Redesigning a nanobody against a UBN2_3 domain-containing protein

The surface covered by this nanobody was a largely helical patch on a UBN2_3 domain-containing protein from rosids, where hydrophobic side chains lay among acidic ones. All structures and binding changes described here were predicted by computation, not observed.

Target sequence: MEPASFNAFALGNGCVKFNGLNYADWSEQIQFQLGVLELDLAIIMDNEPTITKTSSEADKTLYEAWERSNRLSLSLMKMSISDNVKPSMPKTNNAREFMRMIKEYSQSDITDKSVVGNL

Starting nanobody: QVQLVESGGGLVQAGGSLRLSCAASRRTFSNFDAAWFRQAPGKEREFVAKITRILLITTYGDSVKGRFTISRDNAEYLVYLQMDSLKPEDTAVYYCAAIYGYLDTTKPGLYHYWGQGTQVTVSS

This is the structural model for those sequences.
Amino acid sequence: MEPASFNAFALGNGCVKFNGLNYADWSEQIQFQLGVLELDLAIIMDNEPTITKTSSEADKTLYEAWERSNRLSLSLMKMSISDNVKPSMPKTNNAREFMRMIKEYSQSDITDKSVVGNL
Amino acid sequence: QVQLVESGGGLVQAGGSLRLSCAASRRTFSNFDAAWFRQAPGKEREFVAKITRILLITTYGDSVKGRFTISRDNAEYLVYLQMDSLKPEDTAVYYCAAIYGYLDTTKPGLYHYWGQGTQVTVSS
């Protein structure tokens, strides 16, 4: 696998942006793209890995892969948000939490979102 | 937690064939690369074959290349190992294993989930 950012950019060119309402289509497309790039670990894992000074090589390797996936997938997902909805997007450093909150935003009553002040 | 259960092992004459199956307990199995390993008595666990979750790319150990075929059915959460032209040297316990697709590895210590194993015995 080539780690070049151009490949992530090329895949994103065909990606539908999240418009506030299209979570199902957006999430399916973004998850496929992240999976091909092997950047979806932070989204598909049930639990965030933990690490200590005595952790095994396997645990350390998993944590590093999870940290990289969390950071880069979040960046790619943020790039796939339409400009007019970006101000309402969640401010989190956790990719799985970001996706969950976008899903909730897409499914919530627009009136409730306007009253609560979104985010 | 993904639980893996192997089946299809048994006794076979040299030159024969067997098909092993590995059944996963959860649909999240589609999130994993799958592999077969084997362990003969007194030996370390040996990589046999691996298949990736999305592109279905296969990799084989040198000792089984050309004789064994790995495949998967993601709809049924199954992975298969078709073993042809079996040799007495193939006698071992065969293990199904799963790993998230963040590493292309044949090191057993990096795999997250393992089945209990199924015995394959090839008589001469």

Residues are numbered sequentially along each chain, without an antibody numbering scheme. All three of the binder's loops, CDR1, CDR2 and CDR3, reached the target in the starting model. Each step changed the binder and was compared with the baseline, the best design up to that point.

1. K107R lengthened a basic CDR3 side chain that only grazed target Glu57. In our computational screen, it was predicted to strengthen binding. Arg107 formed a salt bridge with Glu57, while binder Leu110 and His112 gained packing against target Glu57 and Ala58, respectively. Arginine's longer reach and broad guanidinium group probably suited the carboxylate better. This design became the baseline.

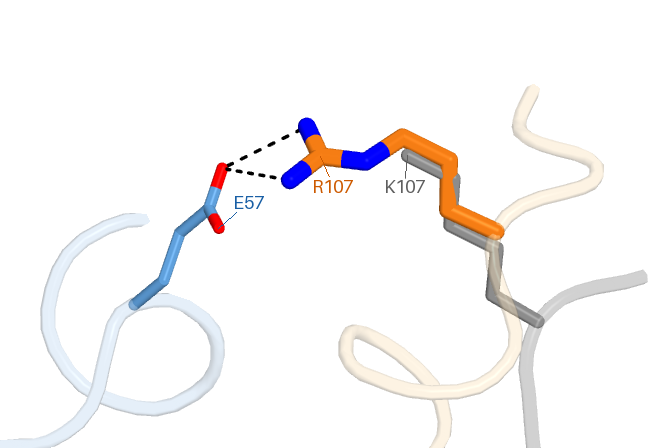
K107R beside target Glu57, with the old side chain gray, the new one orange and the target's residues blue. Dashes in these pictures mark polar contacts in a single prediction; the text counts only contacts that most of the models share.

2. R53P/Y100F/Y102R altered a CDR2 arginine paired with target Asp40 and two CDR3 tyrosines. Tyr100 had rested on target Leu41, Ile44 and Met45, and Tyr102 on Leu41, Thr61, Leu62 and Ala65. Placed in the baseline, the changes shifted predicted binding unfavorably. The binder moved, with Phe100 meeting target Glu38, Asp40 and Leu41, and Arg102 pairing with Glu38. New CDR1 contacts apparently did not repay the lost Asp40 salt bridge and hydrophobic packing.

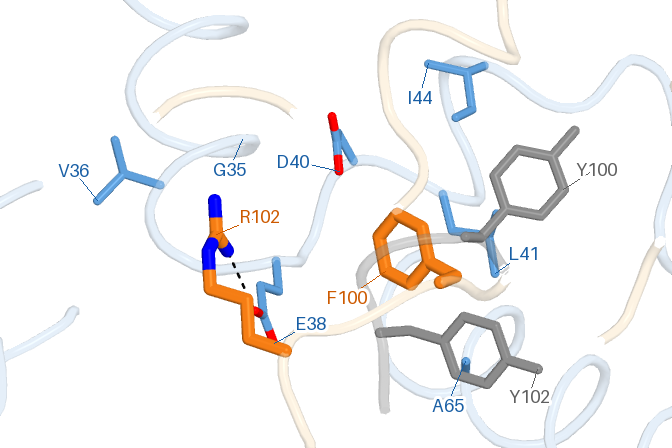
Y100F and Y102R with target residues including Glu38, Asp40, Leu41 and Ile44.

3. I54T/R107Q/L110I replaced CDR2 Ile54, which lay against target Gly35, along with Arg107 and Leu110, which held target Glu57 and, for the leucine, Ala58. The combination was expected to lower affinity sharply. No reliable bound arrangement emerged. Glutamine cannot form a salt bridge and threonine offers less nonpolar surface, so either could have contributed.

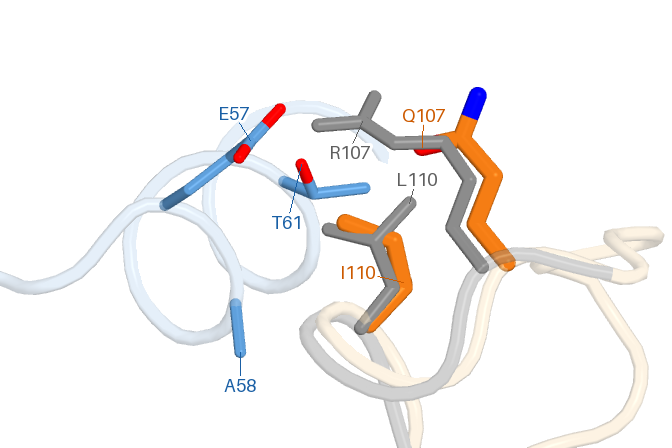
L110I and R107Q near target Glu57, Ala58 and Thr61.

4. I54V/R107P/G109S revisited the binder's contacts with target Gly35 and Glu57 and enlarged CDR3 Gly109, which brushed target Ala58. The predicted outcome for engagement of the target was a large loss. The model could not place the binder with confidence. Proline removed the positive charge and may have distorted the loop, though its effect was not isolated.

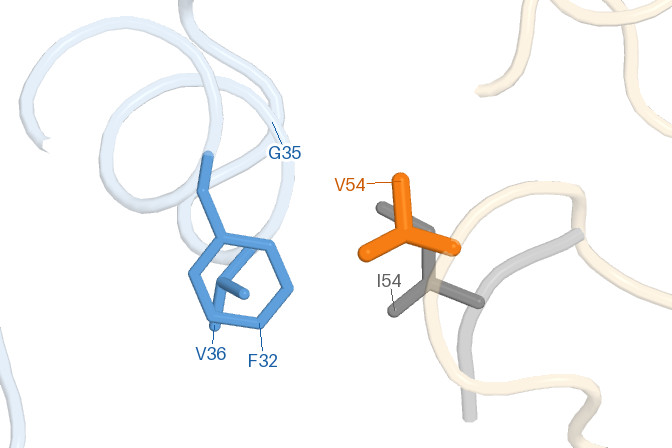
I54V near target Phe32, Gly35 and Val36.

5. T28I made a CDR1 position with no consistent target contact more hydrophobic. Put simply, it was predicted to make the binder stick less tightly. The bound arrangement became uncertain, which the contacts did not explain, and the baseline stood.

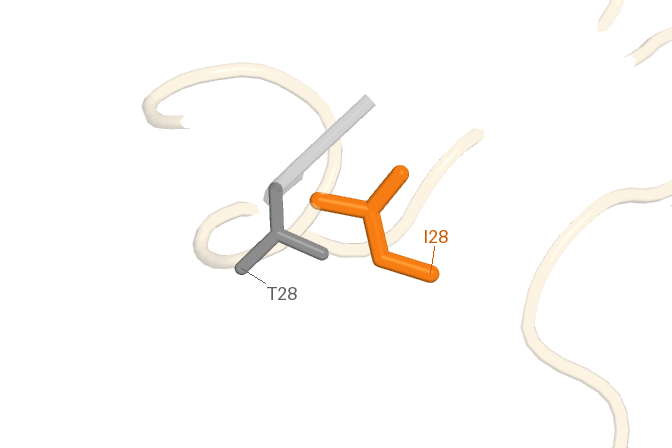
T28I, with no target residue close enough to be drawn.

6. I54W/Y102N/L103S enlarged the residue beside target Gly35 and shrank two in CDR3: Tyr102, on the target's Leu41, Thr61, Leu62 and Ala65, and Leu103, at the edge of Thr61. The screen predicted stronger binding. The binder settled into a different position, with Trp54 against target Phe32 and Val36, Asn102 just reaching Glu38, and Ser103 free of lasting contact. In CDR1, Arg26 paired with target Asp46, Thr28 met Ile44 and Asn31 hydrogen-bonded to Asp40, while Tyr100 in CDR3 left Ile44 and Met45. The broad indole ring plausibly covered the hydrophobic helix face better, but no single change could be credited. All three entered the baseline.

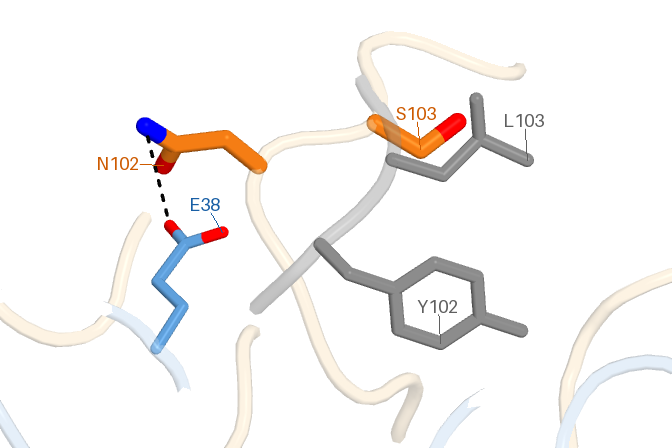
Y102N and L103S near target Glu38, with the two binders superimposed.

7. F32M/W54I/R107K exchanged the binder's Phe32, a CDR1 residue lying on target Leu41 and Ile44, and reversed the changes that had engaged target Phe32, Val36 and Glu57. In the baseline, this set moved modelled binding far in the unfavorable direction. No dependable complex was found, perhaps because two aromatic contacts and a salt bridge were disturbed together.

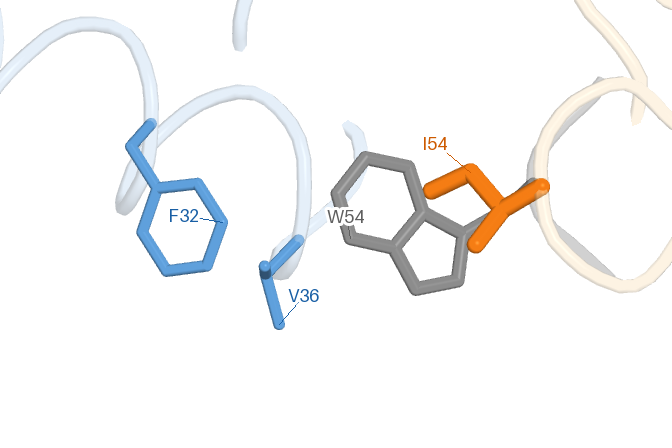
W54I near target Phe32 and Val36, with the two binders superimposed.

8. F32M/T52S/G101S again replaced the ring on target Leu41 and Ile44. It also altered CDR2 Thr52, which had no regular partner, and CDR3 Gly101, which skimmed target Glu38. Affinity was expected to fall steeply. The binder's placement was again unresolved. Flexible methionine may have filled the site less well than phenylalanine, but the serines could also have mattered.

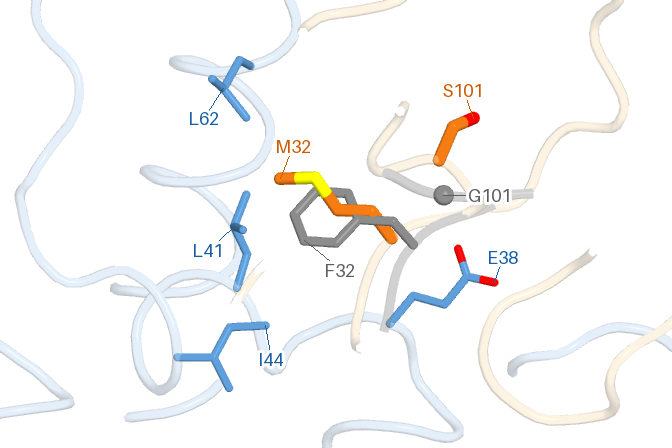
F32M and G101S near target Glu38, Leu41, Ile44 and Leu62.

9. Y111R put a charge in place of a CDR3 ring that had only slight contact with target Ala58. The computed result for target engagement was a large loss, with no trustworthy binding position. So marginal a contact could hardly account for this, and the tyrosine may instead have supported the loop's shape.

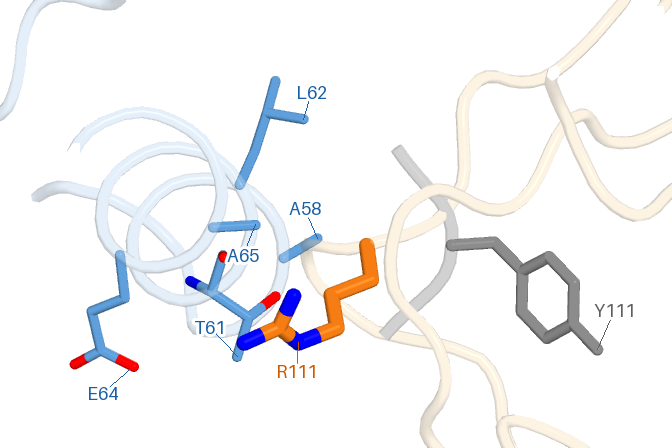
Y111R near target Ala58, Thr61, Leu62, Glu64 and Ala65, with the two binders superimposed.

10. G109S, this time alone, added a side chain where the binder's backbone now hydrogen-bonded to that of target Ala58. In short, the binder was predicted to stick about as before. Ser109 kept that bond and added one to target Glu57, perhaps worth little in competition with water. Glycine stayed in the baseline.

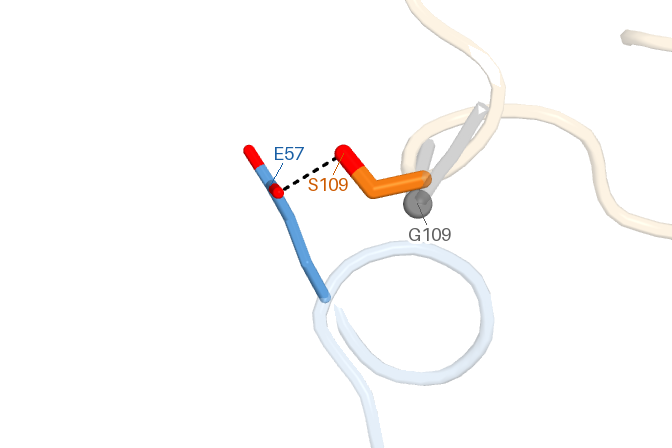
G109S beside target Glu57.

11. T28I was tried again, now that Thr28 rested on target Ile44. Our screen predicted essentially unchanged binding. Ile28 met the same residue, suggesting that either branched side chain could serve, and threonine was retained. The contrast with step 5 showed that a change's effect could depend on the surrounding design.

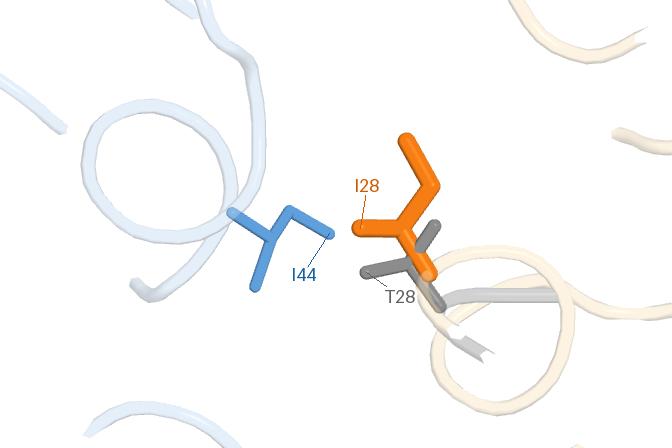
T28I beside target Ile44.

12. Y113Q removed a CDR3 ring at the fringe of target Met45 and Leu62. Introduced into the baseline, it shifted predicted binding unfavorably. Gln113 made no lasting contact, and binder Tyr100 lost its hydrogen bond to the backbone of target Leu39. The ring may therefore have helped to position Tyr100.

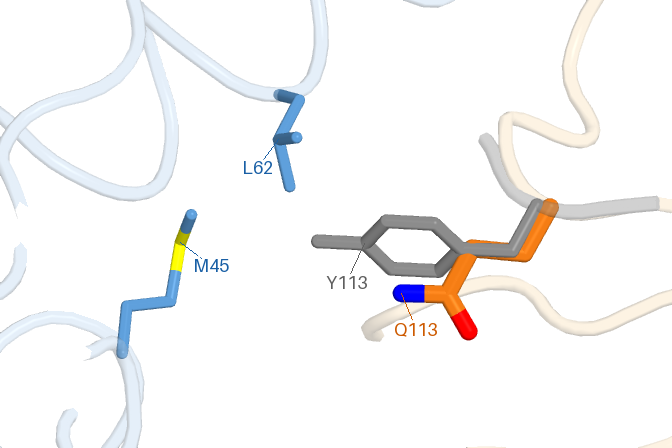
Y113Q near target Met45 and Leu62.

13. R53H/N102Y/H112Y replaced Arg53, bonded to target Asp40 and the Gly35 backbone, and Asn102, lightly touching Glu38. It also enlarged CDR3 His112, which bonded to the target's Ala58 backbone and lay on Thr61 and Leu62. The set was expected to reduce affinity greatly, and it gave no credible complex. A short, mostly neutral histidine was probably a poor partner for Asp40, and the tyrosines may have crowded the interface.

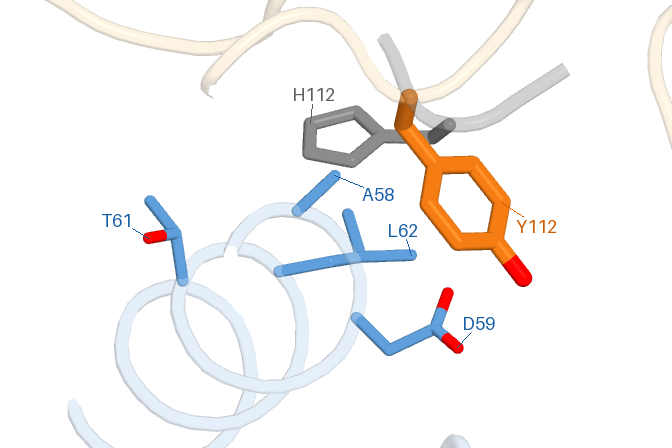
H112Y near target Ala58, Asp59, Thr61 and Leu62.

14. W54I/Y100K/N102Y altered the binder's contacts with target Phe32, Val36 and Glu38, and replaced Tyr100. In this baseline, that tyrosine hydrogen-bonded to Asp40 and the target backbone from Glu38 to Leu41, and packed against Glu38, Leu41 and Ala65. The modelled outcome was a severe loss of engagement. No convincing arrangement remained, plausibly because lysine could not reproduce this network, although the other changes confounded the comparison.

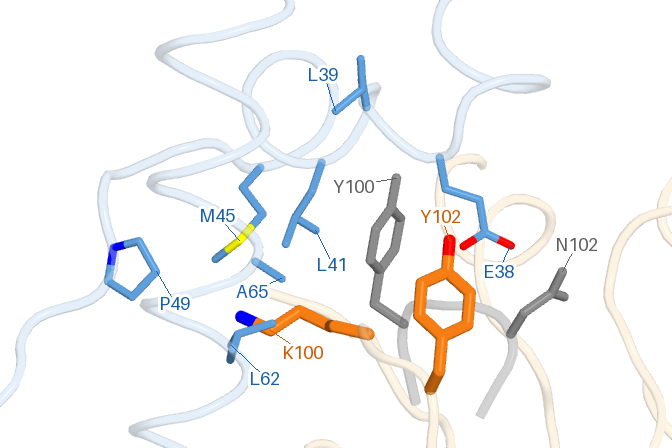
Y100K and N102Y near target residues including Glu38, Leu39, Leu41 and Ala65, with the two binders superimposed.

15. Y100R changed only the tyrosine lodged against target residues Glu38 to Leu41. Put plainly, the binder was predicted to stick far less tightly, and its position could not be established. Despite the nearby acids, this site seemed to need tyrosine's ring and hydrogen-bonding geometry more than a positive charge.

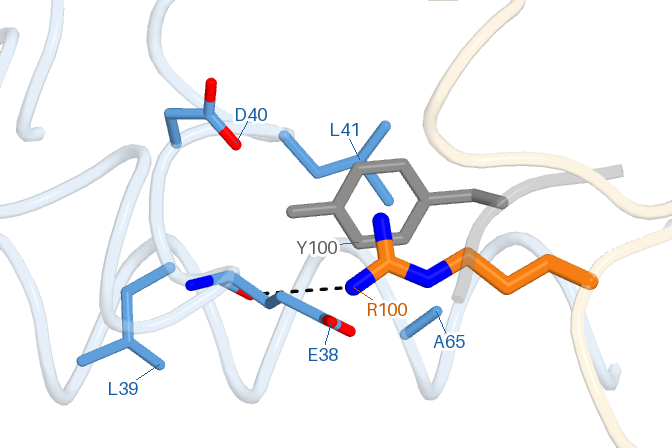
Y100R near target Glu38, Leu39, Asp40, Leu41 and Ala65.

16. F29S/N102Y/S103L changed CDR1 Phe29 and CDR3 Ser103, neither in regular contact, together with Asn102 beside target Glu38. The screen predicted weaker binding. Tyr102 reached target Arg68 and Leu103 reached Thr61, while Arg53 and Trp54 gained bonds to Glu38 and Gly35, respectively. However, Asn31 and His112 lost their hydrogen bonds to target Asp40 and Ala58. The bulkier loop may have displaced these contacts, or losing Phe29 may have loosened CDR1.

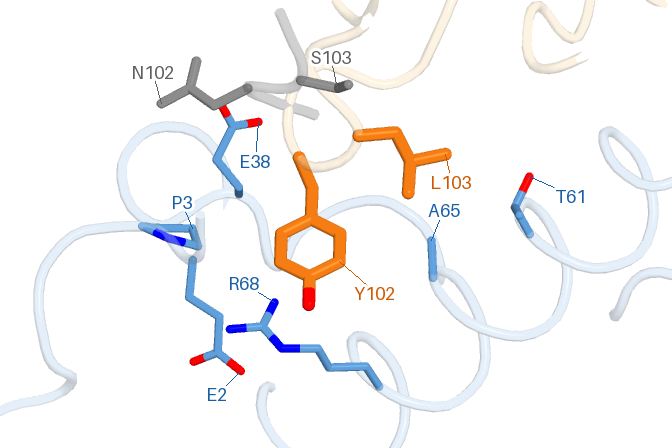
N102Y and S103L near target residues including Glu38, Thr61, Ala65 and Arg68, with the two binders superimposed.

17. F32M/H112I/Y113F replaced the ring on target Leu41 and Ile44, the histidine against Ala58, Thr61 and Leu62, and the tyrosine near Met45. Added to the baseline, these changes shifted predicted binding very unfavorably and left the complex ill-defined. Isoleucine lacks histidine's polar ring, which may have mattered, but F32M had also been present in two earlier large losses.

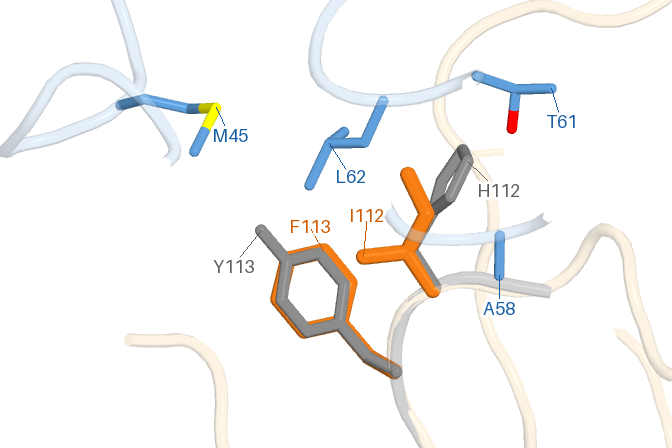
H112I and Y113F near target Met45, Ala58, Thr61 and Leu62, with the two binders superimposed.

18. D33N neutralized a CDR1 residue that had no persistent contact with the target. It was expected to raise affinity. Asn33 made no lasting contact either, and binder Arg53 lost its hydrogen bond to the target's Gly35 backbone, so the contacts did not explain the gain. Removing a negative charge may have eased repulsion from the acidic surface. The change was kept.

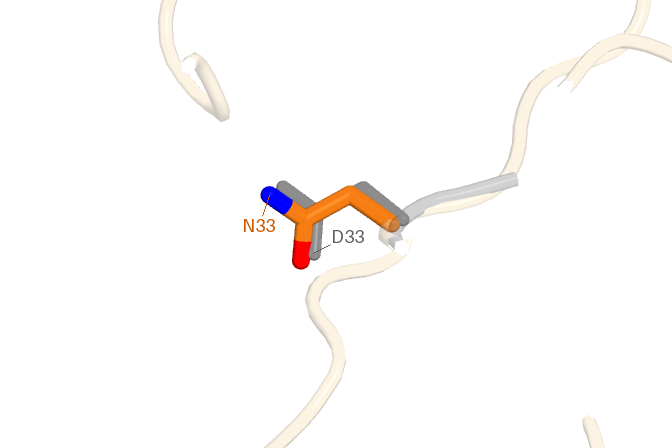
D33N, with no target residue close enough to be drawn.

The design from step 18 was the best overall, carrying D33N/I54W/Y102N/L103S/K107R. Its predicted binding was far better than that of the starting nanobody, although confidence in the modelled interface was only moderate.

Final nanobody: QVQLVESGGGLVQAGGSLRLSCAASRRTFSNFNAAWFRQAPGKEREFVAKITRWLLITTYGDSVKGRFTISRDNAEYLVYLQMDSLKPEDTAVYYCAAIYGNSDTTRPGLYHYWGQGTQVTVSS

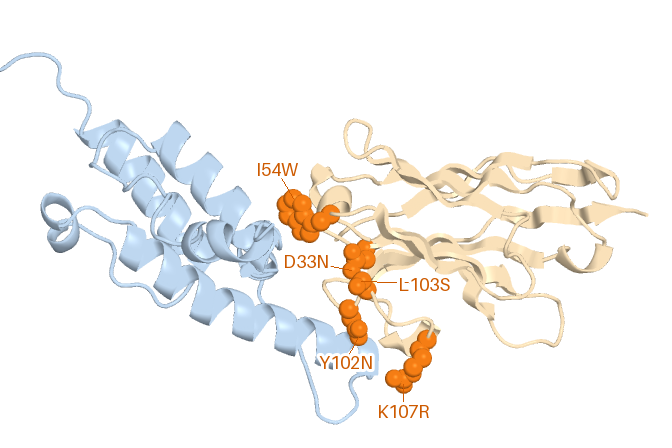
The whole final complex, with the target pale blue, the binder pale orange and the side chains that differ from the start shown as orange spheres.

For this target, the predictions favored aromatic side chains on the hydrophobic patches. Binder Tyr100 combined packing with hydrogen bonds to target Glu38 through Leu41, binder Phe32 covered Leu41 and Ile44, and Trp54 covered the target's Phe32, Gly35 and Val36. Around these, the models favored arginines at binder positions 53 and 107 to pair with target Asp40 and Glu57. Binder Asn31 added a hydrogen bond to Asp40, while Gly109 and His112 held the backbone of Ala58, with the histidine also lying on Thr61 and Leu62. The evidence for positions 32, 53, 54 and 112 came only from combined changes.

The predictions also favored neutral asparagine over aspartate at binder position 33 and, less certainly, small polar residues at 102 and 103. In the later baseline, position 28 tolerated isoleucine and position 109 serine, without gain. The models argued against trading Tyr100 for a basic residue, giving up either arginine salt bridge, or replacing Tyr111 with arginine or Tyr113 with glutamine, even though those two rings scarcely reached the target.